# Minibinder variants against a DUF4142 domain-containing protein

The target was a DUF4142 domain-containing protein from Bacteroidota.

Target sequence: MKTIKKLLPIAAAVILWSCGSPNSNDSTARADSANAATIDSATTDTAAASVSKEDAKFAVDAASGGMAEVQLGELAQNKGTDPRVKEFGKLMVTDHTRANDELKMLAATKNITLPPAPDNDKQKAAADLSSKSGSDFDKAYIKQMVEDHRKTIDLFEDAQKNAKDADIKAFAVKTLPVLRTHLQHIQSLDKAK

Starting binder: MTLAELYEKFDNPEDEEKFYKAFKKAYDKLRDRKGRRFGKSLSPSDYRKLYREFLEELKKQLQ

In silico complex, binder last:
Amino acid sequence: MKTIKKLLPIAAAVILWSCGSPNSNDSTARADSANAATIDSATTDTAAASVSKEDAKFAVDAASGGMAEVQLGELAQNKGTDPRVKEFGKLMVTDHTRANDELKMLAATKNITLPPAPDNDKQKAAADLSSKSGSDFDKAYIKQMVEDHRKTIDLFEDAQKNAKDADIKAFAVKTLPVLRTHLQHIQSLDKAK
Amino acid sequence: MTLAELYEKFDNPEDEEKFYKAFKKAYDKLRDRKGRRFGKSLSPSDYRKLYREFLEELKKQLQ
Repeated sequence: MKTIKKLLPIAAAVILWSCGSPNSNDSTARADSANAATIDSATTDTAAASVSKEDAKFAVDAASGGMAEVQLGELAQNKGTDPRVKEFGKLMVTDHTRANDELKMLAATKNITLPPAPDNDKQKAAADLSSKSGSDFDKAYIKQMVEDHRKTIDLFEDAQKNAKDADIKAFAVKTLPVLRTHLQHIQSLDKAK
Repeated sequence: MTLAELYEKFDNPEDEEKFYKAFKKAYDKLRDRKGRRFGKSLSPSDYRKLYREFLEELKKQLQ
């Protein structure tokens, strides 16, 4: 009976239980709500390109993460003491700015609203890193970058496997080698300390 | 051509860097061509036009 769930109208009760009061201050929650409204409206007409809510969620989370990596890369350039940390920060700014701009162009074509800023958890991580200095900053940045890239690779691998929109899938697939290269790079810094 | 069509036609499993290098060149050429307006907050219509131009440049780089 698992396939029958796709044919049922969305049971508002289940969604409403998980959505008590969506955090309207969180940028990704606001983007998700806007996309849900847009997608629900588009089911009555083909006037706008329309993706699944899952594909829109991927784009929202990718945008949140990509903007965070640019912000943290800027912090590393300014506060890093190890030249290799500063150089990795520069790479994060360069590569994730390109990916973020590509995603903005793609999302506009797919009628997806992106968040204007990273989510609250990512802002808190940036504030925590900003409070550190010297080698403590370097170590925390390296640890944060390993953790973030592992999560981002998982996110993009899920899109590679499960995205329904072909262009969203292609964006994920073509970006994965870059993310894997970033992870290998920062892991080498982690080992060298 | 769409991004998916370009990827399927021009992806090289034996050299994943070729597609990424073409992407970087296409992006950099588009950024340079647009100057100060590139990367600023744009309308959805402007982003869709920019995306078409980007994909045209990407196709050129892949050929």

All structures and binding changes were predicted by computation, and none was checked experimentally.

## The central helical face

Variant 1 changed binder Thr2 to Ser, Phe23 to Tyr, Gly39 to Phe and Tyr47 to Leu. Thr2 had hydrogen-bonded to target Asp167, Phe23 lay against target Arg98, Glu102 and Lys174, Tyr47 met target Lys104, Met105 and Ala108, and Gly39 had no lasting partner. Predicted affinity increased, making this the best design so far.

Ser2 and Leu47 kept their partners, Tyr23 added a hydrogen bond to target Glu102, and Phe39 covered target Asp101 and Met105. Binder Tyr20 gained a hydrogen bond to target Arg98, while binder Asp28 lost its salt bridge there. Burying more of the nonpolar methionine may have helped, but no mutation was tested alone.

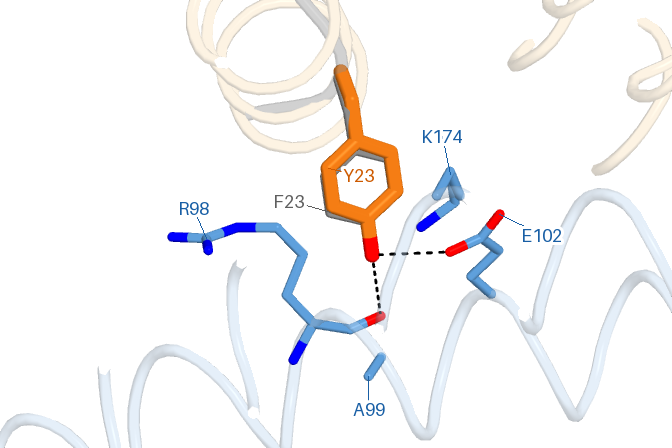
Phe23 to Tyr beside target Arg98, Glu102 and Lys174, with the old side chain gray, the new one orange and target residues blue. Throughout, dashed lines are the polar contacts of just the one model drawn; only those that persist from model to model count as bonds in the text.

Variant 2 combined Pro13 to Glu, Tyr23 to Phe, Leu50 to Ala and Phe54 to Leu. Pro13 lay outside the interface, Tyr23 bonded to target Glu102, and Leu50 and Phe54 touched target Met105. Predicted affinity was essentially unchanged, and variant 1 was retained. Glu13 found no partner, Phe23 lost only the hydrogen bond, Ala50 still reached the methionine and Leu54 grazed it. The hydroxyl at 23 therefore seemed dispensable.

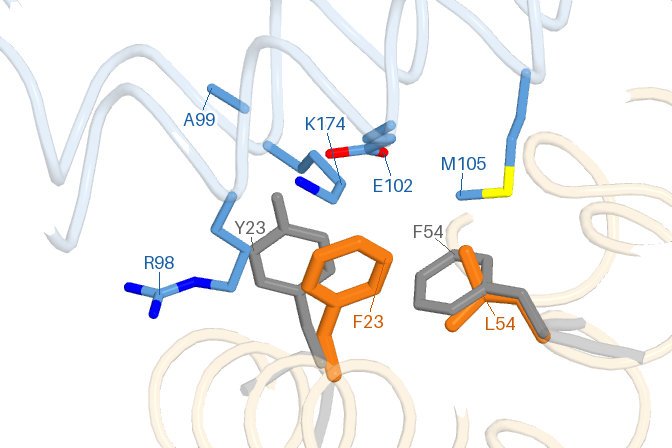
Tyr23 to Phe and Phe54 to Leu near target Arg98, Glu102, Met105 and Lys174.

Variant 3 carried Lys24 to Leu, Tyr27 to Trp, Phe39 to Glu and Tyr51 to Trp. On the target, Lys24 had touched Arg98, Tyr27 Arg98 and Asp101, Phe39 Asp101 and Met105, and Tyr51 Met105, Leu106 and Thr109. The set was predicted to weaken binding greatly and was dropped. Leu24 kept its contact and both tryptophans reached more residues, but Trp27 lacked the hydrogen bond to target Asp101 and Glu39 disengaged. A carboxylate probably suited that acidic and nonpolar patch poorly.

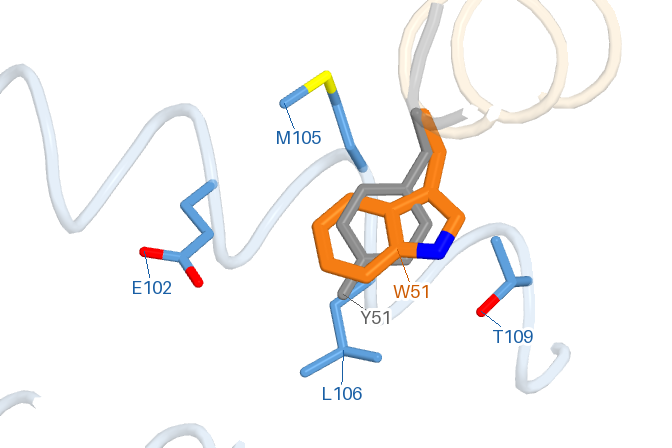
Tyr51 to Trp with target Glu102, Met105, Leu106 and Thr109.

## Around target Arg98 and Lys174

Variant 4 introduced Leu3 to Phe, Phe19 to His, Tyr20 to Phe and Lys24 to Gly. Leu3 had rested on target Ala170 and Phe171, Phe19 brushed target Lys174, Tyr20 met target Arg98 and Val178, and Lys24 touched that same arginine. Predicted affinity fell sharply, so variant 1 stayed. Phe3 additionally reached target Lys174, but His19 lost contact and Gly24 nearly did. Binder residues 2, 20 and 23 all lost hydrogen bonds, a likely cost, and glycine may also have loosened the helix.

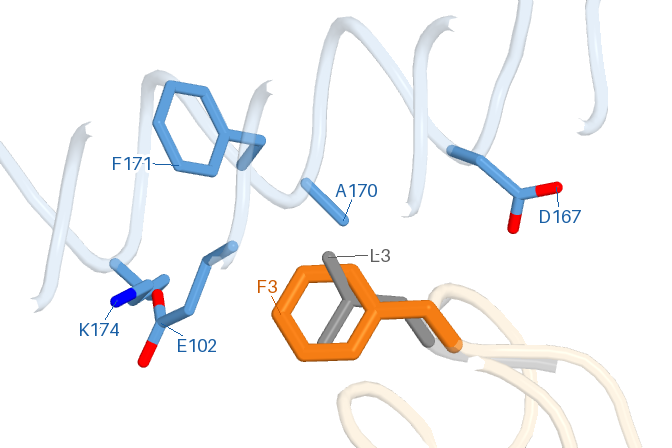
Leu3 to Phe among target Asp167, Ala170, Phe171 and Lys174.

In variant 5, the mutations were Glu16 to Tyr, Tyr23 to Phe, Lys24 to Phe and Phe39 to Gly. Glu16 had skimmed target Pro177, residues 23 and 24 bordered target Arg98, and Phe39 covered target Asp101 and Met105. The combination was predicted to weaken binding substantially and was discarded. Tyr16 and Gly39 had no stable partners. Phe24 still met the arginine, but Phe23 left it and binder Tyr20 turned toward target Lys174 and Pro177. Since variant 2 tolerated Phe23, the other mutations were likelier causes.

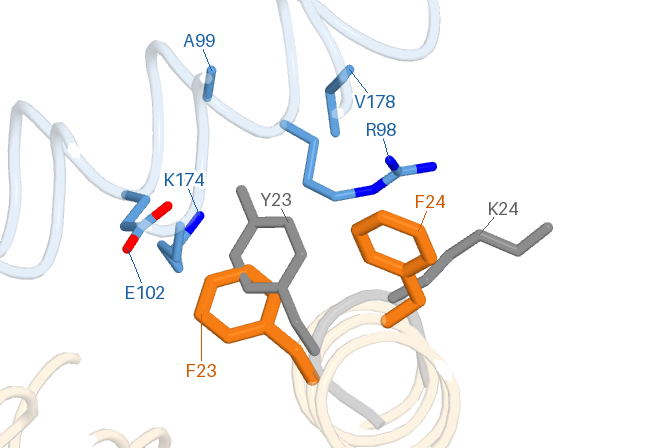
Tyr23 to Phe and Lys24 to Phe near target Arg98, Glu102 and Lys174.

Variant 6 joined Tyr7 to Ala with Tyr23 to Phe, Lys24 to Leu and Phe39 to His. Tyr7 had leaned on target Val173 and Lys174, while the others met the stretch from target Arg98 to Met105. Predicted affinity decreased steeply, and nothing was kept. The binder shifted, with Ala7, Leu24 and His39 disengaged and Phe23 touching only target Glu102. Binder Leu3 lost its backbone hydrogen bond to target Asp167. Losing aromatic support at separate sites plausibly let the binder slide.

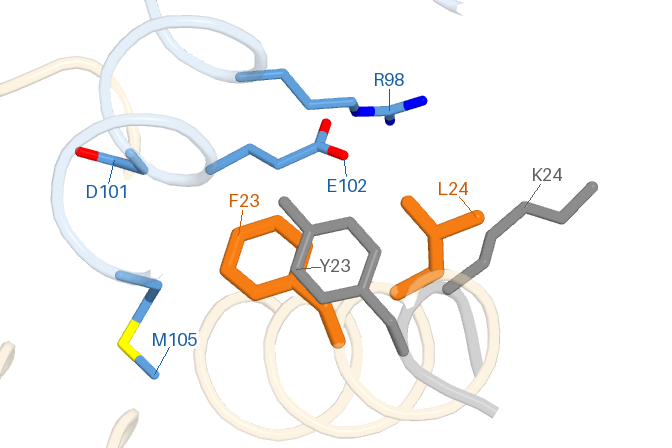
Tyr23 to Phe and Lys24 to Leu near target Arg98 and Glu102, with the old binder laid onto the new pose.

Variant 7 changed Phe19 to Leu, Tyr20 to Leu, Tyr23 to Trp and Tyr27 to Asn. Phe19 had brushed target Lys174, and the tyrosines hydrogen-bonded to target Arg98, Glu102 and Asp101, respectively. These mutations were predicted to weaken binding severely and were rejected. The binder could not be placed reliably, leaving the new contacts unknown. Replacing this whole aromatic row may have spoiled its fit against the target's long, charged side chains.

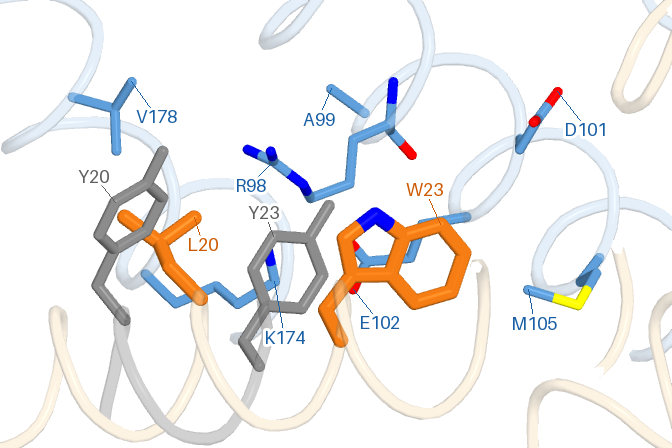
Tyr23 to Trp and Tyr20 to Leu, laid onto the earlier design's pose near target Arg98, Glu102, Lys174 and Val178.

## The nonpolar patches at target Met105 and Val173

Variant 8 comprised Glu16 to Val, Tyr20 to Phe, Leu30 to Asp and Tyr51 to His. Glu16 had skimmed target Pro177, Tyr20 met target Arg98 and Val178, and both Leu30 and Tyr51 touched target Met105. A large decrease in predicted affinity left variant 1 in place. No dependable binding arrangement emerged, although burying a charged aspartate beside methionine would be expected to be costly.

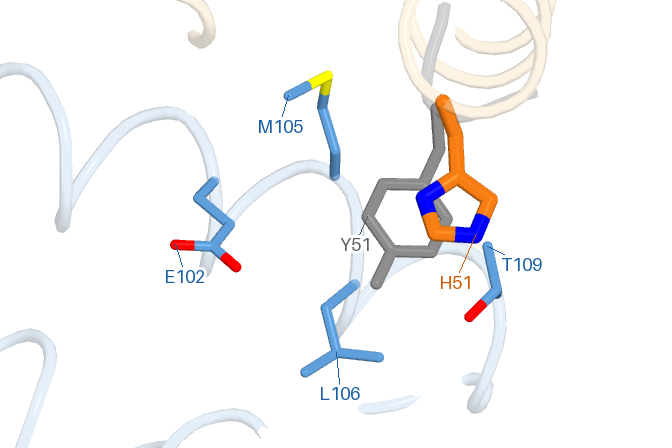
Tyr51 to His, laid onto the earlier design's pose beside target Met105, Leu106 and Thr109.

Variant 9 combined Tyr7 to His, Lys24 to Leu, Tyr27 to Ala and Phe54 to Ile. On the target, Tyr7 had contacted Val173 and Lys174, Lys24 Arg98, Tyr27 Arg98 and Asp101, and Phe54 Met105. Predicted affinity dropped markedly, and the variant was set aside. Its position on the target was uncertain. Alanine could supply neither the ring nor the hydroxyl of Tyr27, one possible cause.

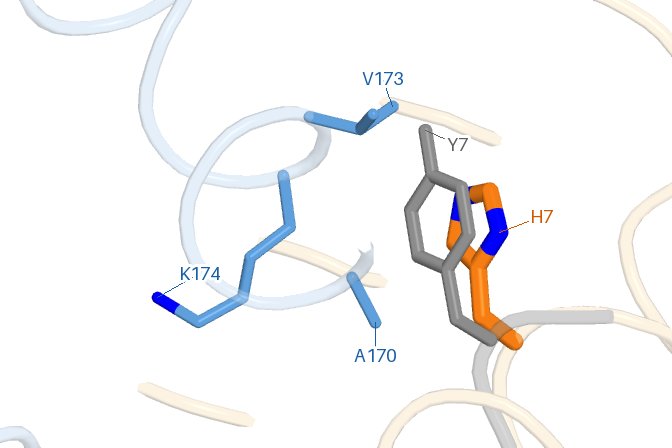
Tyr7 to His, laid onto the earlier design's pose near target Ala170, Val173 and Lys174.

Variant 10 carried Leu3 to Tyr, Tyr7 to Leu, Phe39 to Asn and Tyr51 to Ile. The first pair had covered target Ala170, Phe171, Val173 and Lys174, and the second pair flanked target Met105. Together the mutations were predicted to weaken binding greatly, and none was adopted. The modelled complex was too uncertain to interpret, though both nonpolar patches had been altered at once.

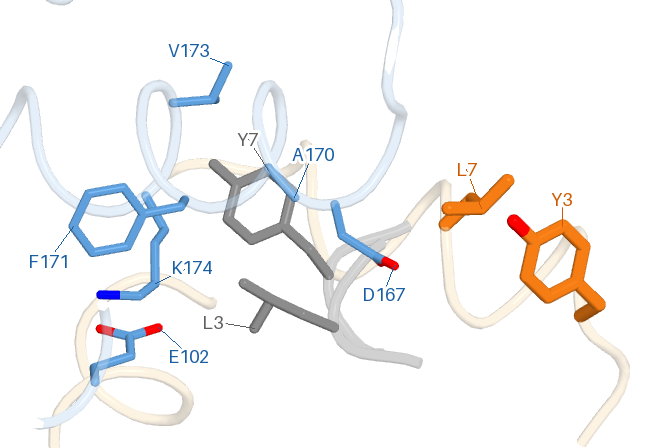
Leu3 to Tyr and Tyr7 to Leu, laid onto the earlier design's pose near target Ala170, Phe171, Val173 and Lys174.

## The interface rim and its neighbors

Variant 11 introduced Lys24 to Val, Asp46 to Glu, Leu50 to Ala and Lys59 to Ala. Lys24 had touched target Arg98 and Leu50 target Met105, while the other two lay off the interface. The set was predicted to strengthen binding and replaced variant 1 as the best design so far. The mutated positions kept the same partners, so contacts did not explain the gain. Removing a positive charge beside the arginine may have helped, yet earlier variants with Leu, Gly or Phe at 24 had fared badly, albeit alongside other mutations.

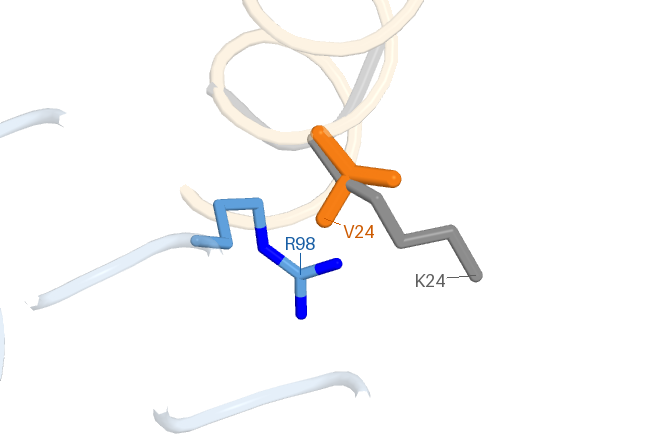
Lys24 to Val beside target Arg98.

Variant 12, built on variant 11, changed Tyr7 to Phe, Asp11 to His, Phe19 to Tyr and Leu30 to Thr. On the target, Tyr7 had met Val173 and Lys174, Asp11 grazed Val173, Phe19 touched Lys174 and Leu30 Met105. Predicted affinity decreased, and the mutations were not retained. Both rings kept their partners, with Phe7 adding target Ala170, whereas His11 and Thr30 lost contact. Reduced cover over the methionine was a plausible cause.

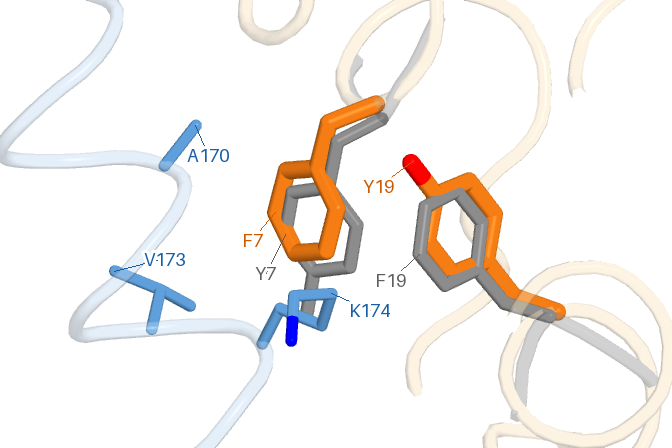
Tyr7 to Phe and Phe19 to Tyr with target Ala170, Val173 and Lys174.

## Around target Ala108 and Thr109

Variant 13 comprised Asp11 to Leu, Pro44 to Val, Arg48 to Phe and Phe54 to Leu. Asp11 and Pro44 had lightly touched target Val173 and Ala108, respectively, and Phe54 met target Met105. Arg48 lay along target Ala108 and Thr109, hydrogen-bonding to the Ala108 backbone and to target Asn111. Predicted affinity fell steeply, so variant 11 stood. Leu11 disengaged, Val44 and Leu54 made only glancing contact, and Phe48 retained just target Thr109. Phenylalanine's inability to donate those hydrogen bonds probably contributed.

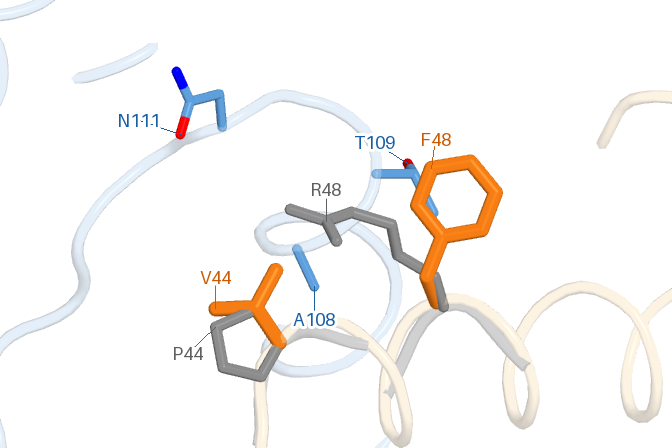
Arg48 to Phe and Pro44 to Val near target Ala108, Thr109 and Asn111.

Variant 14 combined Leu3 to Ala, Glu16 to Pro, Pro44 to Ala and Leu47 to Ile. On the target, Leu3 had engaged Asp167, Ala170 and Phe171, Glu16 Pro177, Pro44 (faintly) Ala108, and Leu47 Lys104, Met105 and Ala108. The variant was predicted to weaken binding greatly and was dropped. Ala3 touched only target Asp167, Pro16 and Ala44 lost contact, and Ile47 no longer reached target Lys104. Alanine was probably too short for the patch at target Phe171, and proline may have distorted its helix.

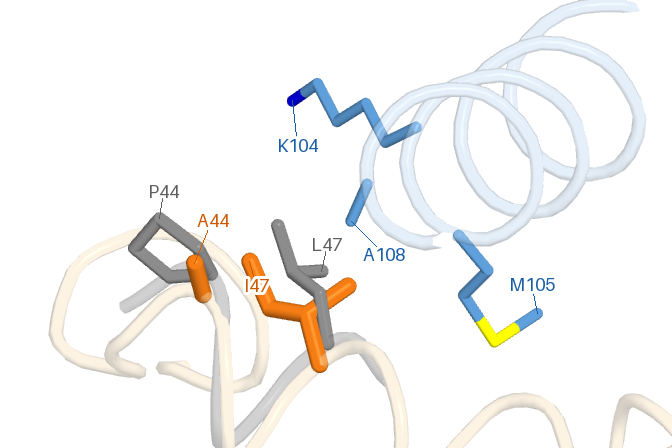
Leu47 to Ile and Pro44 to Ala near target Lys104, Met105 and Ala108.

Variant 15 carried Tyr20 to Arg, Phe39 to Ile, Arg48 to Leu and Tyr51 to Asn. Tyr20 had hydrogen-bonded to target Asp95 and Arg98, Arg48 to target Ala108 and Asn111, and Phe39 and Tyr51 flanked target Met105. Predicted affinity decreased, and the variant was not adopted. Ile39 preserved its contacts, but Arg20 and Leu48 lost those hydrogen bonds and Asn51 no longer reached target Leu106. These losses offered a likely explanation.

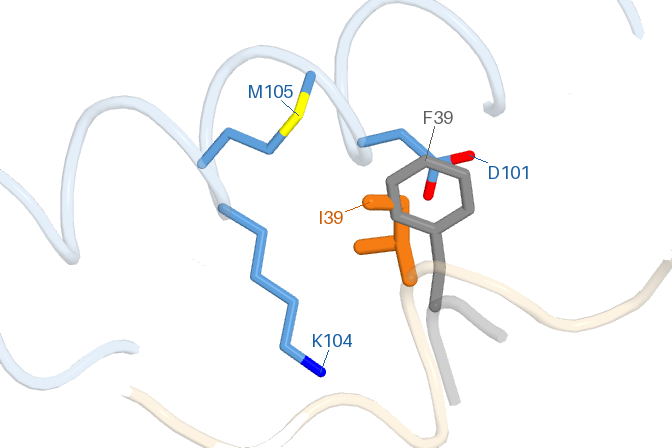
Phe39 to Ile with target Asp101, Lys104 and Met105.

## The resulting design and the target's preferences

Variant 11 was the best overall, with a confidently modelled interface and a predicted affinity far above that of the starting binder. It carried Thr2 to Ser, Phe23 to Tyr, Lys24 to Val, Gly39 to Phe, Asp46 to Glu, Tyr47 to Leu, Leu50 to Ala and Lys59 to Ala.

Final binder: MSLAELYEKFDNPEDEEKFYKAYVKAYDKLRDRKGRRFFKSLSPSELRKAYREFLEELAKQLQ

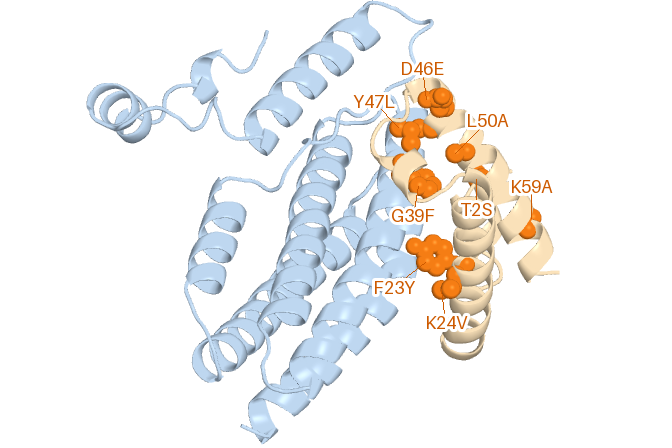
The final complex, with the target pale blue, the binder pale orange and side chains that differ from the start as orange spheres.

Because mutations came in groups, preferences at single positions remained inferences. The predictions favored nonpolar cover around target Met105 from binder Leu30, Phe39, Leu47 and Tyr51, with room for Ala at 50 and apparently Leu at 54. Along target Asp95 to Glu102, they favored hydrogen-bonding tyrosines at binder 20 and 27 and either Tyr or Phe at 23, with Val at 24.

At the edges, the predictions favored binder Leu3 and an aromatic ring at 7 against target Ala170 to Lys174, hydrogen bonds from the binder's N-terminus to target Asp167, and a donor such as binder Arg48 near target Ala108 and Asn111. They argued against polar or charged residues at binder 30 and 39, shrinking the side chains at 3, 7 and 27, and placing glycine or proline within the contacting helices.